Exploring a minibinder against ComK

The target is the competence protein ComK from Priestia, or possibly one domain of it: MTNDEKYQIGLTTKALIPVNDPVHRTKVLDEAGEYMLSKTCKQLLEEACIRELSTFKGSIAAVRKMFPYKQLTPLVINRSQAIIAFPTSSPNDYGCAWIFASHVHTSHTLATVDPTSMLIHFKDGTFIPVKLSYYSLEKSWPERLLFVITV

The starting minibinder: NKPKKKLILDLIAIYAIYGQPGMKKKARKLLKKALKVYEKEAKAAGEKSLSSSSISSTKKKLEKLFEELAKKGVTSGKEAEKAIRKVLSQ

Co-folded model of the target and the binder:
Amino acid sequence: MTNDEKYQIGLTTKALIPVNDPVHRTKVLDEAGEYMLSKTCKQLLEEACIRELSTFKGSIAAVRKMFPYKQLTPLVINRSQAIIAFPTSSPNDYGCAWIFASHVHTSHTLATVDPTSMLIHFKDGTFIPVKLSYYSLEKSWPERLLFVITV
Amino acid sequence: NKPKKKLILDLIAIYAIYGQPGMKKKARKLLKKALKVYEKEAKAAGEKSLSSSSISSTKKKLEKLFEELAKKGVTSGKEAEKAIRKVLSQ
């Protein structure tokens, strides 16, 4: 695990996971490894949007106008490179993680074993557990993620 | 064997939870529940299922496996699955 505050979201970013730590606010999962950063997930995402000459809010608004997402809208940072992040809950939730769709191989819900837990398997063979809100499960979040990957 | 395939995916997810800080107790509870759900689903499908004593034994074996995998730092889904399948085949 490295602590590289110069990290920038890009093609190799797999996930942003919020952490509750006095020093670090985000654990980044990248093909190159894990990074612990003092910036929040939202700060990292906003910086990535600005590098693409847009904003977090503007990108969300554009997606909502073009696609049937109203809640838990994916953030399209760079459409041509498929840098697209899906939230696991409301972006204002302290526990909201962000999963980069192009890196996901499959997902699996624990259903009756634990209805709020899901396993994300990445294409590089690694995996993480994520906690989904009840609303995310009701909207079939895993199917929406797979749909974006295959379109 | 659909119930067994689902169980293996559940166990990989529970192993991932086990590796989270402070989550070992929750993961152990989920492990017991996953085995009981598997028992019911396999029985309903007309397949061989675990007995109550086999659930307790299998749970202990899987807890030991999760601790071993976590100490080795296993993050590969294929490696975790292979190890889990070996325990389930005993």

All structures here are computed, and every verdict on binding comes from a prediction of interface quality rather than a measurement.

Q: What happens with I17F, in the binder's first helix?

A: The mutant ranks far worse than the starting design. I17 rests against target P129, whereas with phenylalanine the model finds no reliable binding arrangement. Both side chains are hydrophobic, so this spot may be particular about shape.

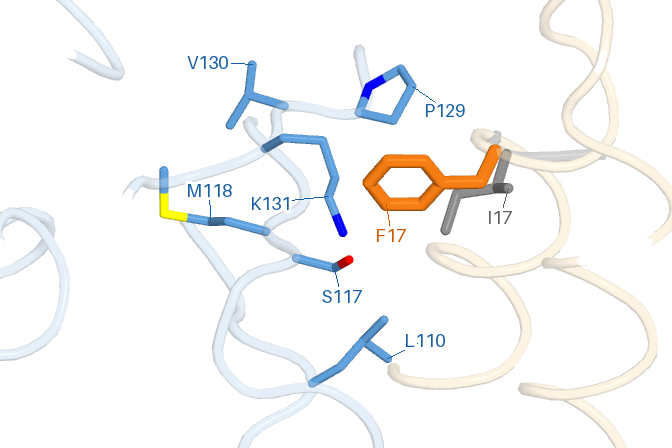
I17F near target L110, S117 and P129, with the old side chain gray, the new one orange and target residues blue. These views use one predicted model apiece and draw its polar contacts as dashes; the description keeps to bonds found in a majority of the models.

Q: How about I17V, together with S76A in a binder loop?

A: This also ranks far worse, and its placement is uncertain. Valine may fall short of target P129, while alanine removes a hydroxyl from a residue that grazed target G125 and F127. Either could be responsible.

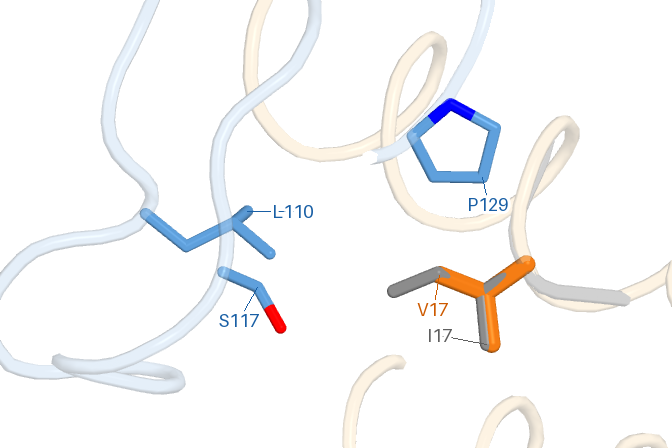
I17V laid onto the earlier design's pose, near target L110, S117 and P129.

Q: What do K6R and I12E do in the first helix?

A: They rank far worse, leaving no dependable complex. K6 only brushed target H108 and T112, and arginine keeps its charge. I12 lay against target L119, so a carboxylate beside that leucine is the likelier problem, though it is not tested alone.

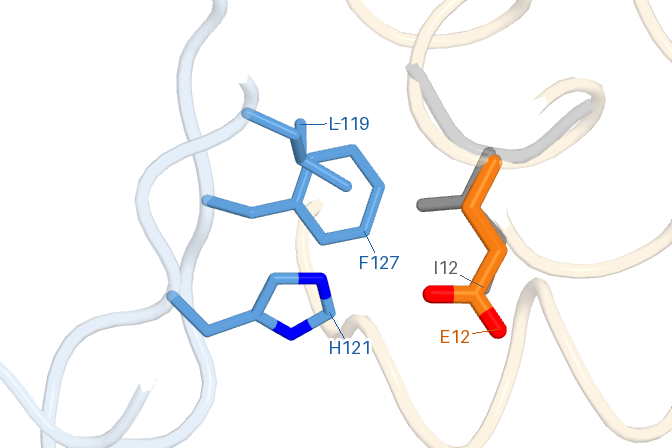
I12E beside target L119, H121 and F127.

Q: How does L9N fare?

A: It ranks far worse. Binder L9 leans on the ring of target H108, and with the more polar asparagine the binder cannot be placed with confidence. A nonpolar surface seems to matter here.

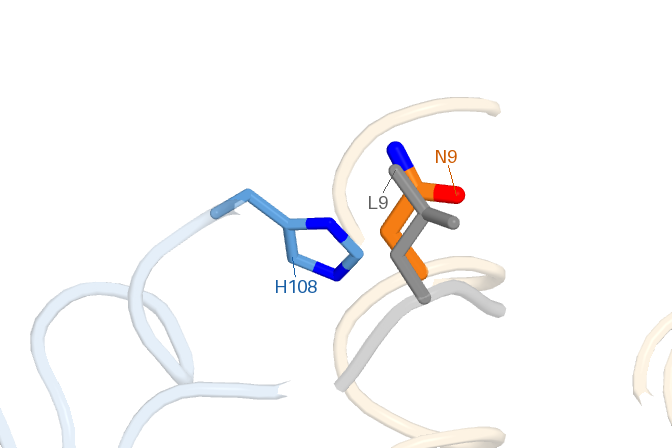
L9N next to target H108.

Q: And L9E, at the same position?

A: Again the mutant ranks far worse, with no trustworthy fit. Glutamate can pair with a protonated histidine, but it apparently cannot replace leucine's hydrophobic contact with target H108.

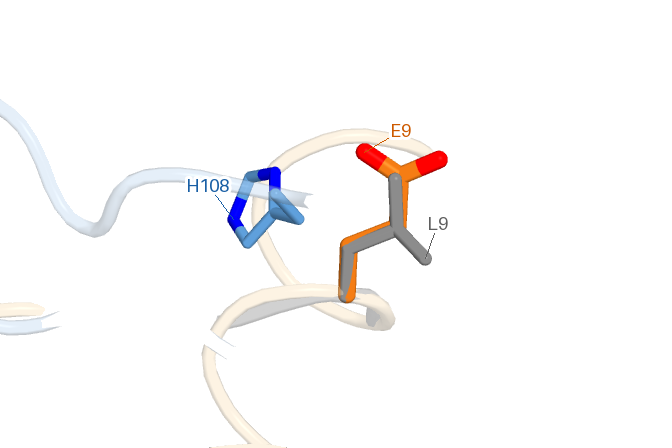
L9E laid onto the earlier design's pose, next to target H108.

Q: What comes of combining A13V in the first helix with V37M in the second?

A: The pair ranks far worse, and the docking becomes unreliable. A13 nestled against target L110 and L119, and V37 met target V113. Both replacements are hydrophobic but larger, so crowding at either site is plausible.

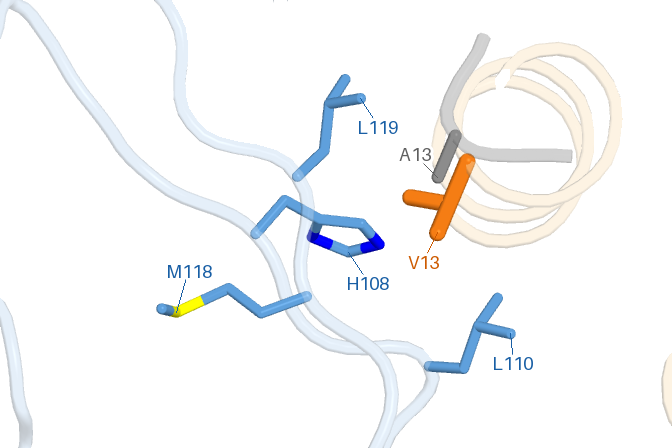
A13V near target H108, L110 and L119.

Q: What does A13Q do by itself?

A: It ranks far worse too, without a credible pose. Glutamine brings a long, polar side chain to where alanine met target L110 and L119. Together with the valine mutant, this suggests there is little room beyond a methyl group.

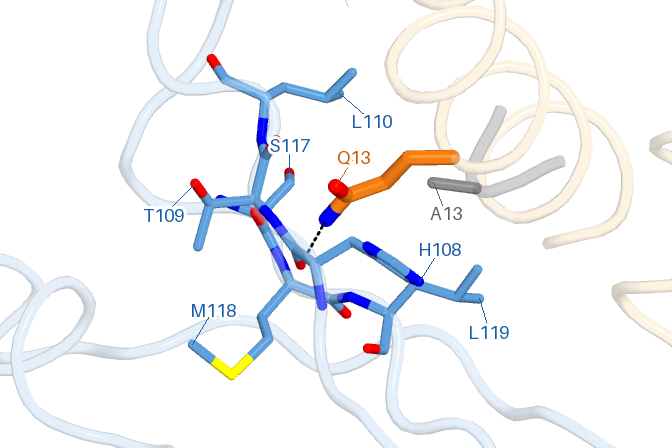
A13Q near target H108, L110 and L119.

Q: How do the loop substitutions T75K and S76N compare?

A: This mutant ranks better and becomes the current lead. T75 only skimmed target G125, T126 and F127, but the long, positive K75 forms a salt bridge with target E34. N76 touches target G125 and F127 lightly, as serine did, and now D124 as well. The salt bridge is a likely source of the gain, although the substitutions are not separated.

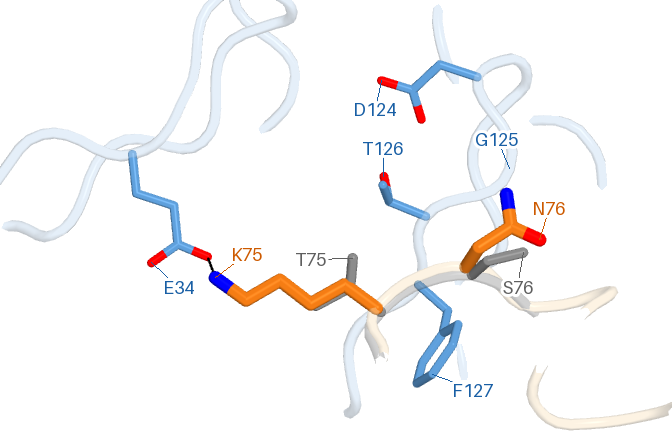
T75K and S76N with target E34, D124, G125 and F127.

Q: With K75 and N76 carried forward, what does D10E do?

A: It ranks far worse than the current lead. Binder D10 hydrogen-bonds to target H108 and sits against L110, while the glutamate version has no convincing pose. The charge is unchanged, so the extra carbon probably spoils the geometry.

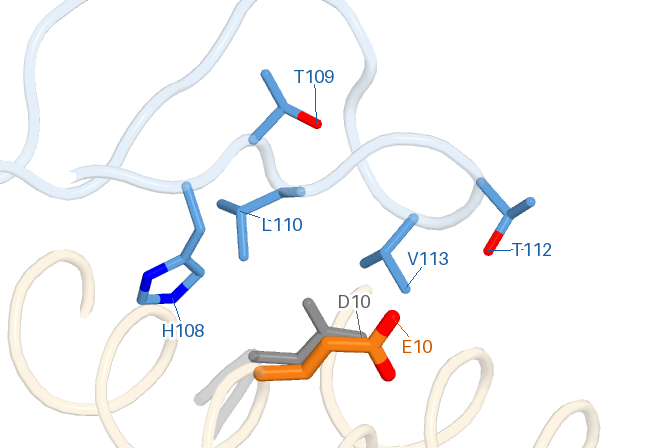
D10E near target H108 and L110.

Q: What if D10E is paired with A16K?

A: The ranking is again far worse, and the placement doubtful. A16 lay against target F127 and P129, a nonpolar patch unlikely to suit lysine. Since D10E is so costly alone, this says little about A16K.

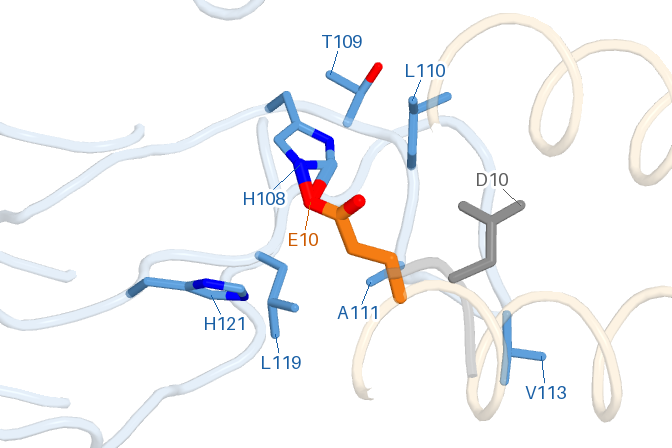
D10E, from the mutant with A16K, near target H108 and L110.

Q: Where do A16E and N76D leave the design?

A: It ranks far worse, with no well-defined complex. Glutamate brings charge to alanine's spot against target F127 and P129. Aspartate adds another where N76 grazed target D124, which could repel it. Both explanations remain open.

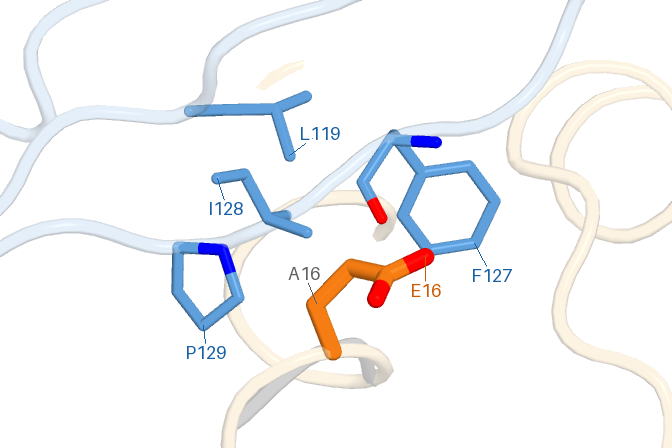
A16E laid onto the earlier design's pose, near target F127 and P129.

Q: What about K33R, in the second helix, with K75L?

A: Together they rank far worse and cannot be docked reliably. K33 hydrogen-bonded to the backbone of target T112 and lay along V113, a fit the broader arginine tip may disturb. Leucine cannot form K75's salt bridge with target E34. The starting design docked without that bridge, however, so its loss may not be the whole explanation.

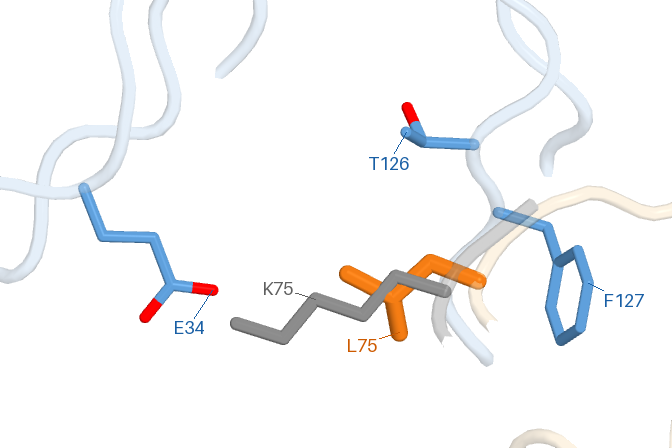
K75L near target E34, T126 and F127.

Q: How does K6L combine with D10E?

A: This mutant ranks far worse, and its pose is uncertain. K6 had only a glancing contact with target H108. Leucine there does not make up for replacing D10, which hydrogen-bonds to that histidine.

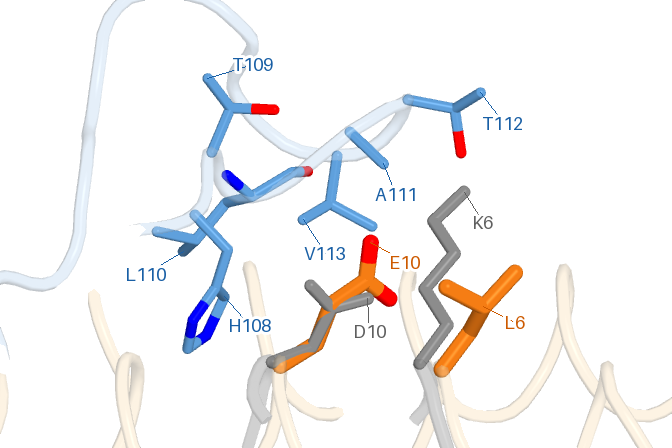
D10E and K6L near target H108, L110 and T112.

Q: What happens when L9E comes with the loop substitution V74I?

A: It ranks far worse, with no reliable fit. Binder V74 had no lasting contact with the target, so losing leucine against target H108 is probably explanation enough, as with L9E alone.

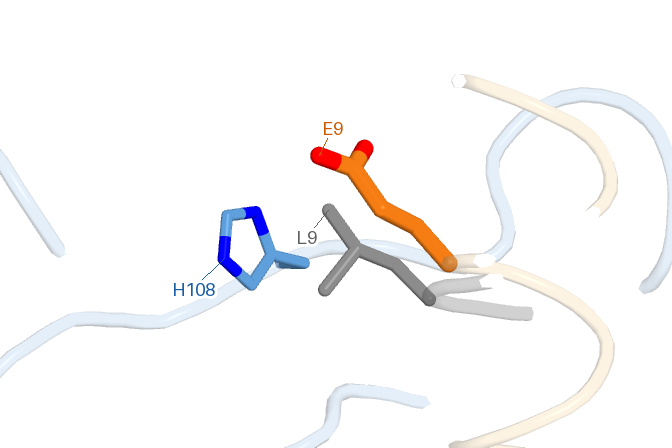
L9E, from the mutant with V74I, next to target H108.

Q: What do K32L in the second helix and R85E in the fourth do?

A: The mutant ranks better and takes over as the current lead. Neither position touches the target consistently, before or after, so contacts do not explain the gain. The binder becomes less positive, which might affect its helices or its overall electrostatics.

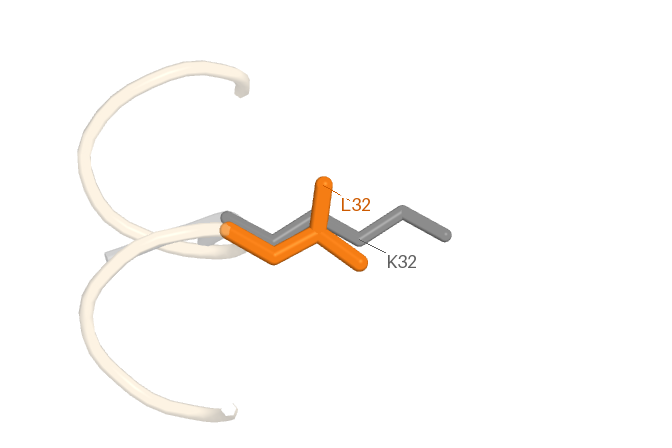
K32L, with no target residue close enough to be drawn.

Q: Keeping L32 and E85, how does G77F in the fourth helix fare?

A: It ranks far better and is the new lead. G77 offered only a backbone hydrogen bond to the backbone of target G125. F77 keeps that bond and lays its ring against target H121 and F127, probably covering aromatic surface that glycine left open. Elsewhere, binder D10 loses its contact with target L110 but retains its hydrogen bond to H108.

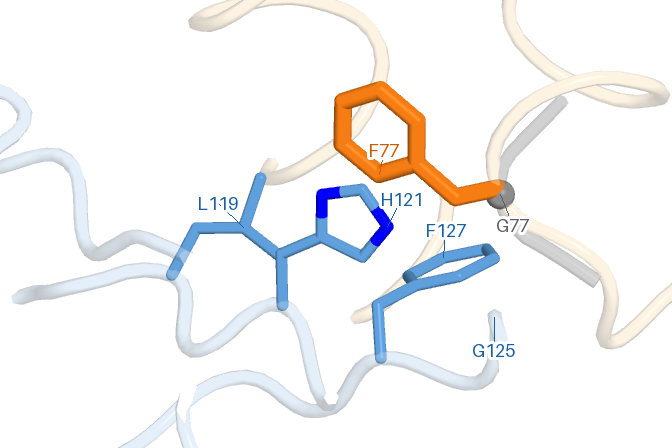
G77F with target L119, H121, G125 and F127.

Q: What is the effect of I12Q with V37I?

A: They rank far worse than the current lead, with no dependable pose. I12 now touches target F127 as well as L119, and glutamine, like glutamate earlier, probably suits that hydrophobic surface poorly. Isoleucine also adds bulk where V37 met target V113, so the cause is not isolated.

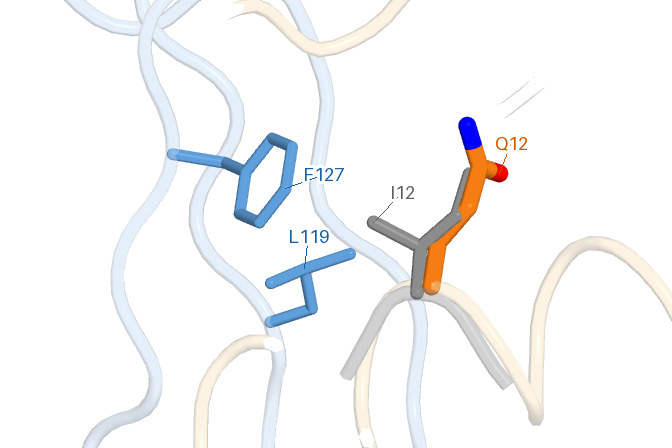
I12Q beside target L119 and F127.

The best design overall carries K32L, T75K, S76N, G77F and R85E. It ranks far better than the start, and its predicted interface is confident.

Its sequence: NKPKKKLILDLIAIYAIYGQPGMKKKARKLLLKALKVYEKEAKAAGEKSLSSSSISSTKKKLEKLFEELAKKGVKNFKEAEKAIEKVLSQ

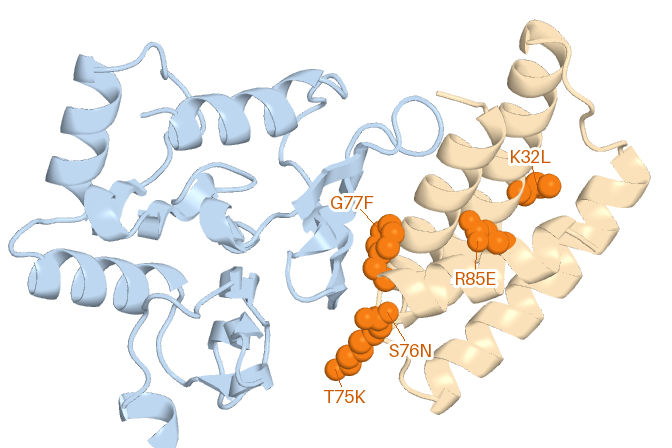
The final complex, with the target pale blue, the binder pale orange and side chains that differ from the start as orange spheres.

The predictions favor a first helix that fits closely against the target's strands. That means leucine at binder position 9 and a short, hydrogen-bonding aspartate at 10 for target H108, a small alanine at 13 for L110 and L119, and isoleucine at 17 for P129. They also favor keeping hydrophobic I12 and small A16 near target F127, though those positions were only changed in pairs.

In the binder's second helix, L30, K33, A34 and V37 surround target V113, while K26 forms a salt bridge with target D114. These are modelled contacts whose individual importance is untested. The clearest predicted gain comes from an aromatic ring at binder position 77, against target H121 and F127, with the backbone bond to G125 intact. A lysine at 75 that reaches target E34 also appears helpful.

The predictions argue against polar or charged side chains at the first helix's hydrophobic contacts, and against extra bulk at binder positions 13 and 17. Even a change as conservative as D10E is predicted to be costly.